Student: The target is a putative pyridoxamine 5'-phosphate oxidase domain protein from Actinomycetota, and the binder is a 70-residue minibinder.

Target sequence: MSVPVDLKDLICTIQDFGLVTYLISSGLSGHPHVTHSKFEIIERSLVFNIGKKSTKNIEQNPNCSLLWPPNKSGGYNLIVDGIMEKFEDDAGQWKFHSNSAILHRTAELSSPGAAGNCVPDCKPV

Starting binder: SELREAFRDFKQGYLTLHQMKIIFLYFFKKMLKEALGPEGFDEEAFEEFKDRVKAMSRSEFEALMERFLQ

Backbone model:
């Protein structure tokens, strides 16, 4: 099940999940790079200190996704798509602008024979 | 329904109170827009309702959900 999160509620929702997230970037190659990144909330914006490989990707393609896994096993993920923008000065800080957010729970994983990633979306009704 | 399923998850501890409120408000807004049409939906009135829901205690919110889902 996927439920959109109104962007007006996003900061409160992020605080409910925590201040560490998985940052996903791809650059021009398209191959995803995933890091577990800590951030700060500054004036309702997410500010990250980003390593070299993620920085290279973001400079080539500013589109990123953020993933918070559930607080409790079997709960809901928070998934946020957005764009990185360089935060003032070149101190390795980047400001994330959220474009969309969802609460997502994997459909019941009762079909062990399904090939990997298609189980929830590939089931007939 | 999806809202009933989410409320079940919430009562079983798989959703926080905040997350359940977000889910409820999404489905309730969707229902209001369908019932009233795009021109009948009052965005400002909905935002006031949303603020009231966000301020509810767990027990107040559970009572609302029980009445809503009868």
């Amino acid at each position: 099940m996927s439920v959109p999160v109104d962007l007006k509620d996003l900061i409160c929702t992020i605080q409910d999940f925590g201040l560490v997230t998985y940052l996903i970037s791809s650059g021009l190659s398209g191959h995803p790079h995933v890091t577990h990144s800590k951030f700060e909330i500054i004036e309702r914006s997410l500010v990250f200190n980003i390593g070299k490989k993620s920085t290279k990707n973001i400079e080539q393609n500013p589109n990123c996704s953020l993933l918070w896994p559930p607080n409790k096993s079997g709960g809901y993920n928070l998934i946020v798509d957005g764009i990185m923008e360089k935060f003032e000065d070149d101190a390795g800080q980047w400001k994330f602008h959220s474009n969309s957010a969802i609460l997502h729970r994997t459909a019941e994983l009762s079909s062990p024979g399904a090939a990997g990633n298609c189980v929830p979306d590939c089931k007939p009704v | 329904s999806e809202l009933r399923e989410a409320f079940r998850d919430f009562k079983q501890g798989y959703l926080t109170l905040h997350q359940m409120k977000i889910i409820f408000l999404y489905f309730f807004k969707k229902m209001l827009k369908e019932a009233l049409g795009p021109e009948g939906f009052d965005e400002e009135a909905f935002e006031e309702f949303k603020d009231r829901v966000k301020a509810m205690s767990r027990s107040e919110f559970e009572a609302l959900m029980e009445r809503f889902l009868q």

What is the site like?

Tutor: It spans the target's strand residues M1 to P4, L103 and R105, a helix bearing D9, C12, T13, D16 and F17, and nearby loops, including K72 to Y76 and T106 to E108. Every structure and outcome here is computed, not measured.

Student: The first trial makes H18K and I23M in binder helix 2. H18 touches target C12, T13 and D16, hydrogen bonding to T13, while I23 rests against target V3 and L103. Is binding better afterward, or not?

Tutor: It's predicted to be worse, so the starting binder remains our template, the best design so far. K18 forms a salt bridge with target D16 and bonds to C12's backbone, and M23 adds target Y76. Losing the T13 bond may outweigh these gains, but either mutation could be responsible.

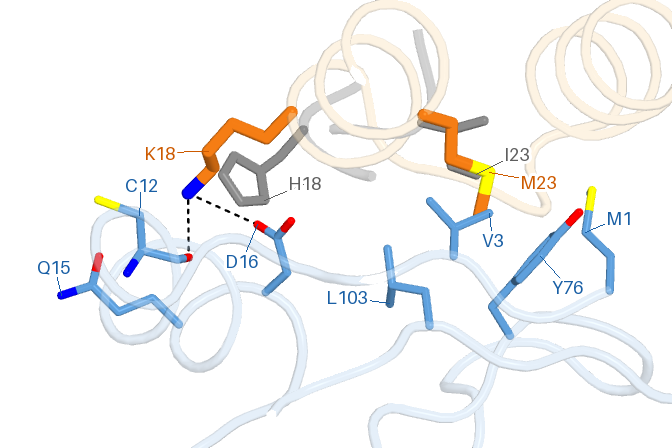
H18K and I23M near target C12, D16, V3 and L103, with old side chains gray, new ones orange and target residues blue. In every panel, a dashed line is a polar contact in that particular model; the text follows the consensus of the predictions, so the two can differ.

Student: Binder loop residue Y14 lies against target K72, G74 and G75. True or false: Y14I changes binding very little.

Tutor: False; predicted binding improves, and Y14I joins the template. I14 touches only G74, while binder I23 gains target Y76 and binder F27 gains target M1. Binder D9 loses Y76, and I22 loses target V5. A smaller side chain may let the binder settle differently.

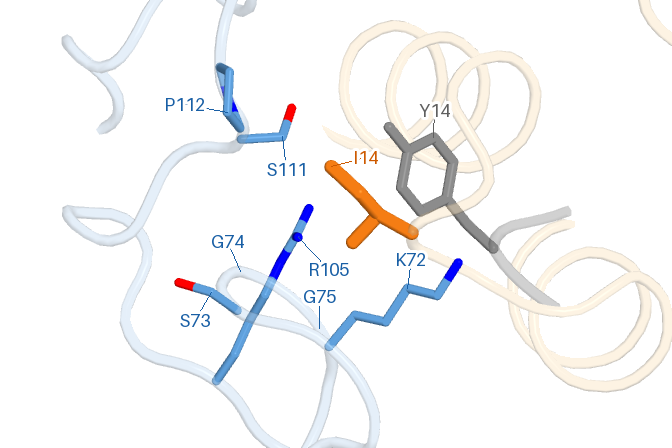
Y14I beside target K72, G74 and G75.

Student: I22, in binder helix 2, contacts target L103. What does I22N do to the interaction?

Tutor: It loosens the modelled interaction greatly, so I22 stays. N22 hydrogen bonds to the backbone of target P4 but leaves L103. One polar bond probably cannot repay the lost hydrophobic packing.

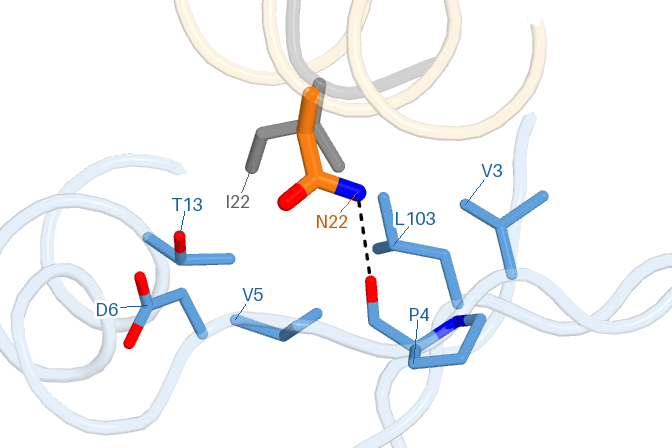
I22N near target P4, V5 and L103.

Student: Binder loop residue T16 touches and hydrogen bonds to target D16, and H18 meets target C12 and T13. Is T16S with H18Y bad news for binding?

Tutor: Yes, predicted binding suffers, and neither is kept. S16 retains the bond without the packing. Y18 lies along the target helix but trades the T13 bond for one to target D9's backbone, possibly a poor exchange.

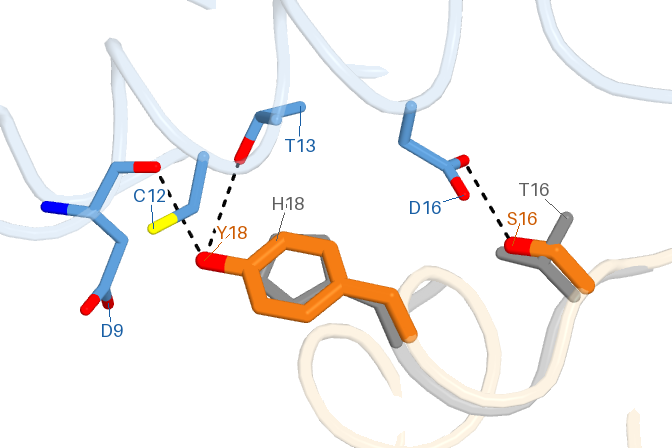
T16S and H18Y with target D9, C12, T13 and D16.

Student: E47, in binder helix 3, sits near the similarly negative target D6. Were the binder to carry E47F, how would it fare?

Tutor: Likely on par with the template, which stands. F47 only grazes target K8, and removing the repulsion seems to buy little.

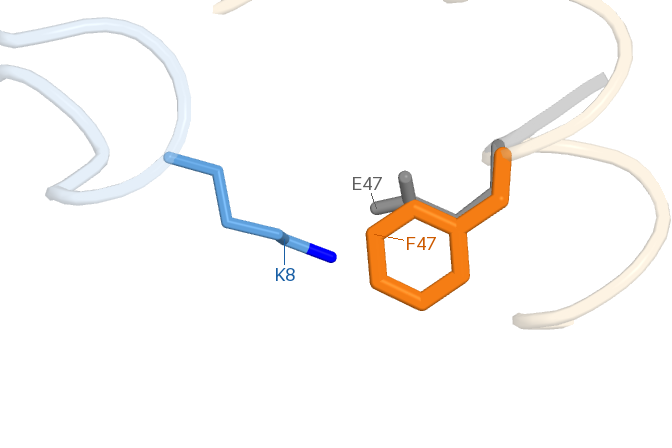
E47F beside target K8.

Student: Binder loop residue L15 leans on target Y76, and E47 still neighbors target D6. Is binding better after L15V plus E47Y?

Tutor: Better, yes, by prediction, and both carry forward. V15 keeps Y76, Y47 finds no lasting contact, and binder Q19 gains target L103. The shorter valine may help seat the loop, though this trial cannot separate the mutations.

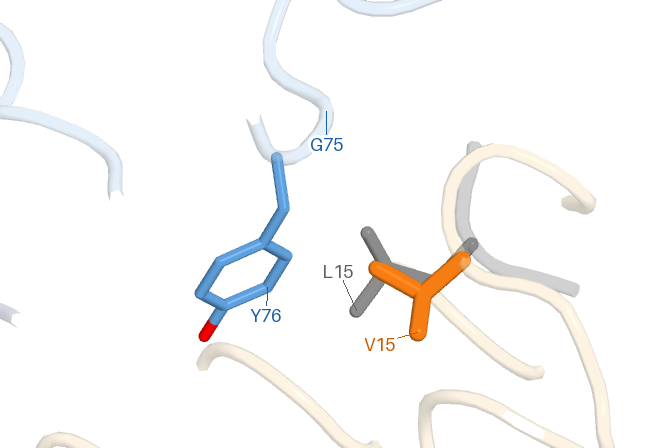
L15V beside target G75 and Y76.

Student: In binder helix 2, Q19 hydrogen bonds to target D16 and touches F17 and L103, while Y26 covers target V3 and P4. True or false: Q19Y with Y26W changes binding very little.

Tutor: False; computed binding deteriorates sharply, and both are dropped. The binder cannot be placed reliably, so there are no contacts to explain it. Either larger side chain might crowd the interface.

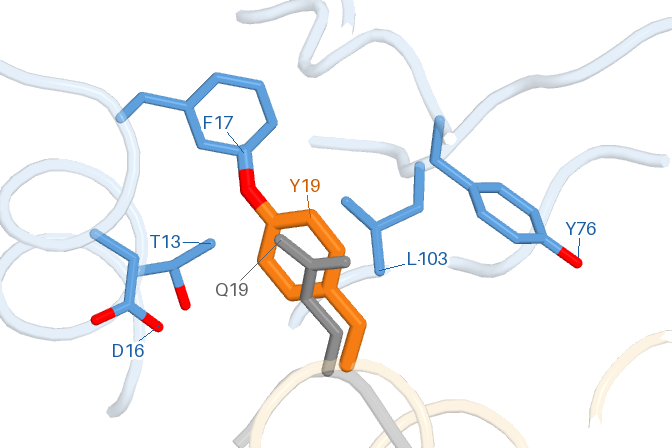
Q19Y with target D16, F17 and L103.

Student: K50, in binder helix 3, forms salt bridges with target D6 and D9. Say what K50Y does when paired with that same Q19Y.

Tutor: The predicted interaction loosens greatly, again with no trustworthy placement, and the template stays. Q19Y is the shared suspect, perhaps too bulky for its niche, but it is never tried alone, and the lost salt bridges could matter too.

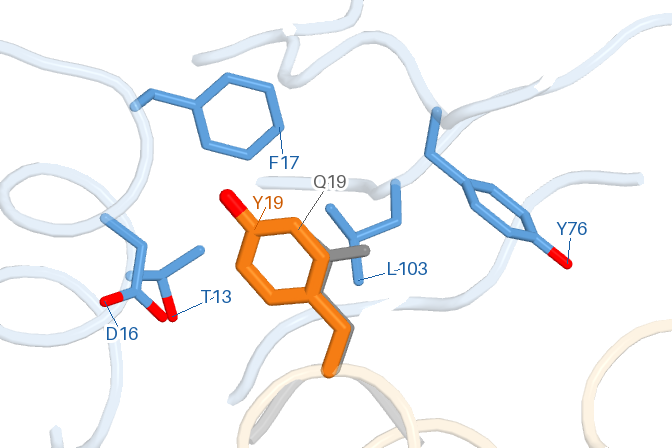
Q19Y amid target T13, D16, F17 and L103.

Student: E5, in binder helix 1, brushes target R105, and K54, in helix 3, has a salt bridge to target D9. Frankly, are E5R and K54F bad news?

Tutor: No, good news: predicted binding rises, and both enter the template. R5 lies against target R105 and E108 and hydrogen bonds to T106's backbone, while binder R8 gains a salt bridge to E108. F54 rests on target D9. The helix 1 contacts plausibly outweigh the repulsion between arginines, but neither mutation can claim sole credit.

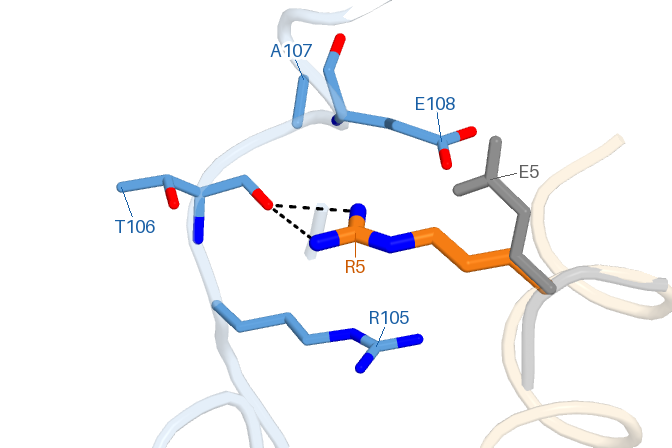
E5R near target R105, T106 and E108.

Student: Binder Y47 now just skims target D6. How would the binder fare with the reversal Y47E?

Tutor: Likely level with the template, so Y47 stays. E47 gains a salt bridge to target K8 but approaches the negative D6, effects that may cancel. This suggests L15V drives the earlier paired gain.

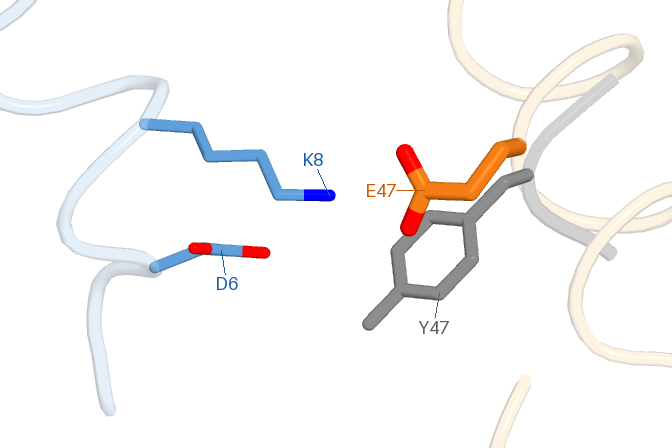
Y47E near target D6 and K8.

Student: Binder I22 now touches target V5, T13 and L103, and I23 touches target V3 and Y76. Is binding better after I22F and I23V, or not?

Tutor: Not better. It's modelled as worse, and both isoleucines remain. F22 meets target V5 and D9 but loses T13 and L103, V23 keeps only Y76, and binder F54 leaves target D9. The rigid ring may fit poorly where a branched chain nestles.

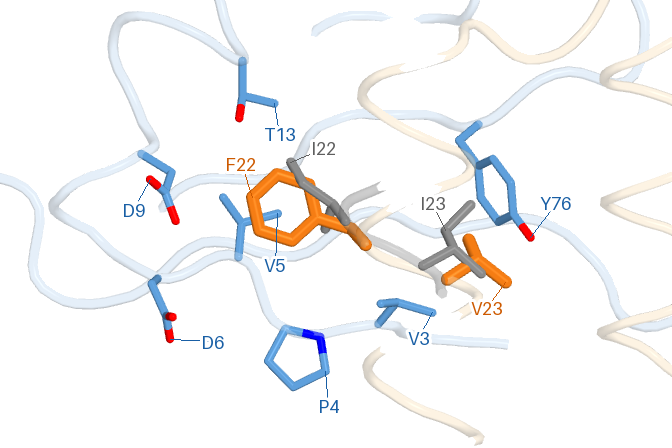
I22F and I23V with target V3, V5, D9 and Y76.

Student: Binder T16 still touches and bonds to target D16. True or false: T16S alone changes binding very little.

Tutor: True, in the prediction, and the template keeps T16. Serine preserves the hydrogen bond, so threonine's methyl seems dispensable. That points to H18Y as the likelier cause of their joint setback.

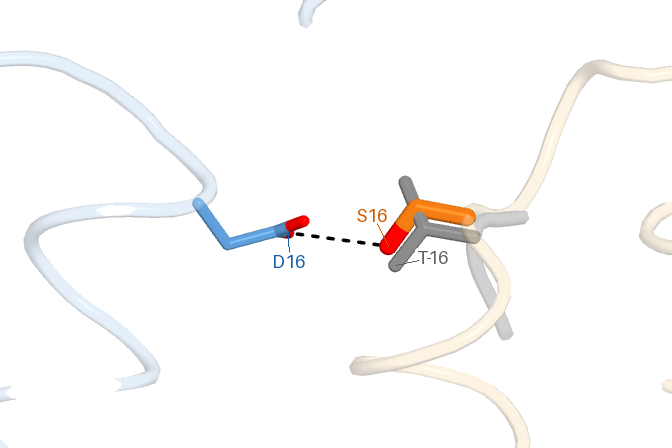
T16S beside target D16.

Student: Binder R5 engages target R105, T106 and E108, and I14 sits on target G74. What do R5E and I14E together do to the interaction?

Tutor: They are predicted to loosen it severely, and are discarded. E5 hardly reaches R105, and E14 only skims target S73 to G75. Binder R8 loses E108, and binder E2 loses its bonds to target Y76 and R105. Both a disrupted polar network and a charge replacing nonpolar packing could contribute.

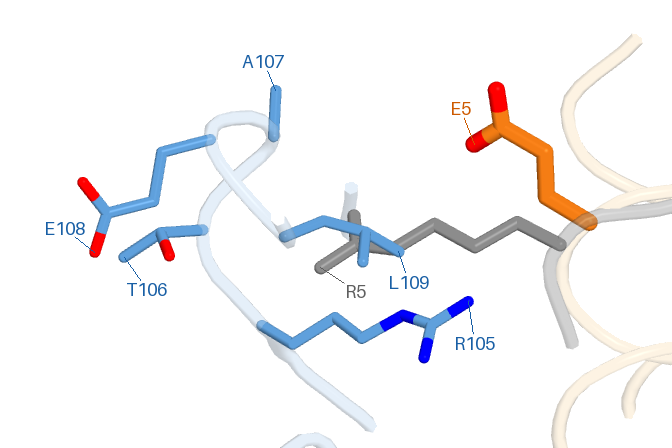
R5E with target R105, T106 and E108.

Student: Binder K50 pairs with target D6 and D9. Is K50H bad news for binding?

Tutor: No, the prediction is neutral, and K50 stays. H50 hydrogen bonds to target D9, while binder Y47 bonds to target D6 and touches K8, perhaps compensating for the salt bridges.

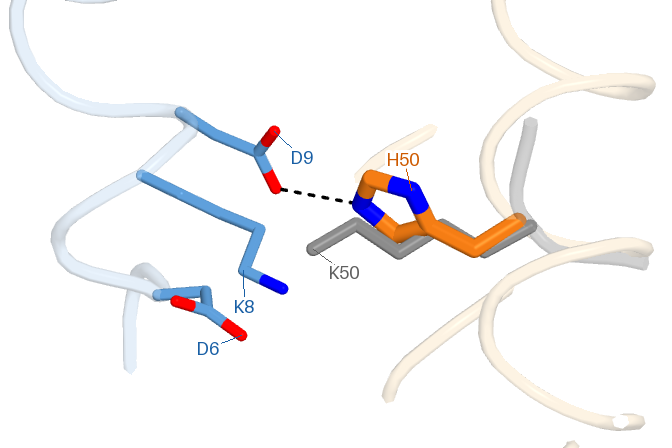
K50H near target D6, K8 and D9.

Student: Binder I23 contacts target V3 and Y76. Were the binder to carry only I23V, how would it fare?

Tutor: Likely on par, leaving the template unchanged. V23 keeps both contacts, so a smaller branched chain appears sufficient. I22F therefore probably explains why that pair does worse.

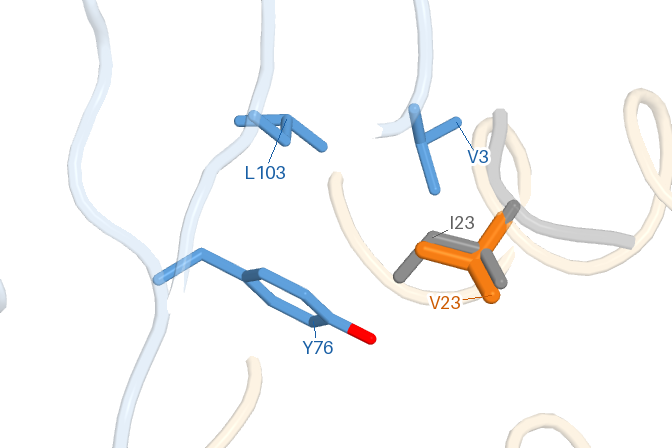
I23V with target V3, Y76 and L103.

Student: In binder helix 1, E2 touches target M1 and hydrogen bonds to Y76, and both E2 and binder D9 form salt bridges with target R105. Is binding better after E2G and D9S?

Tutor: Not better; predicted binding is about the same, and neither is adopted. G2 scarcely reaches M1, while S9 hydrogen bonds to R105. Those salt bridges may add little because water competes for the charges.

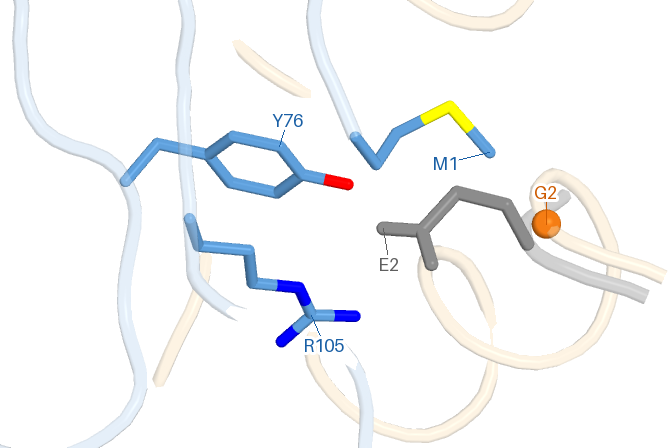
E2G near target M1, Y76 and R105.

Student: Which design is best overall?

Tutor: The template carrying E5R, Y14I, L15V, E47Y and K54F. It has a confidently modelled interface and is predicted to bind far better than the start.

Final binder: SELRRAFRDFKQGIVTLHQMKIIFLYFFKKMLKEALGPEGFDEEAFYEFKDRVFAMSRSEFEALMERFLQ

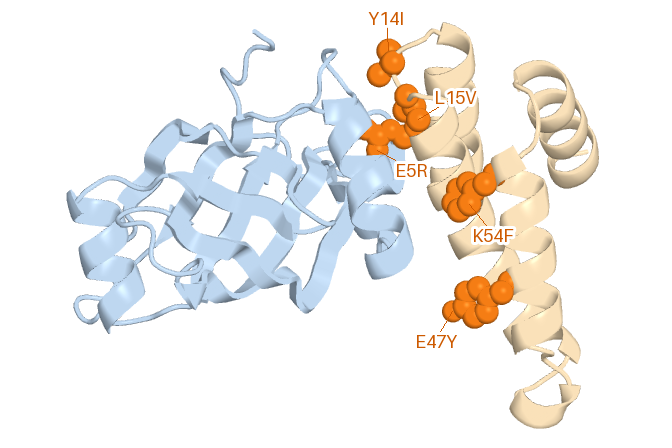
The final complex, with the target pale blue, the binder pale orange and side chains that differ from the start as orange spheres.

Student: So what does this target want from a binder?

Tutor: The predictions favor a helix 2 with branched, hydrophobic I22 against target V5, T13 and L103, H18 bonding to target T13, and Q19 beside target F17. Isoleucine or valine serves at binder position 23, with Y26 and F27 covering the target's first strand.

In the binder loop, they favor compact nonpolar residues at 14 and 15 and a hydroxyl at 16 for target D16. Binder R5, reaching target T106 and E108, is favored together with F54. Binder positions 2, 9 and 47 tolerate the changes tried, and 50 accepts histidine.

The clearest thing to avoid is polar asparagine at binder position 22. Paired mutations also argue, less firmly, against aromatic rings at 19 or 22, lysine or tyrosine at 18, and glutamates at 5 and 14 together.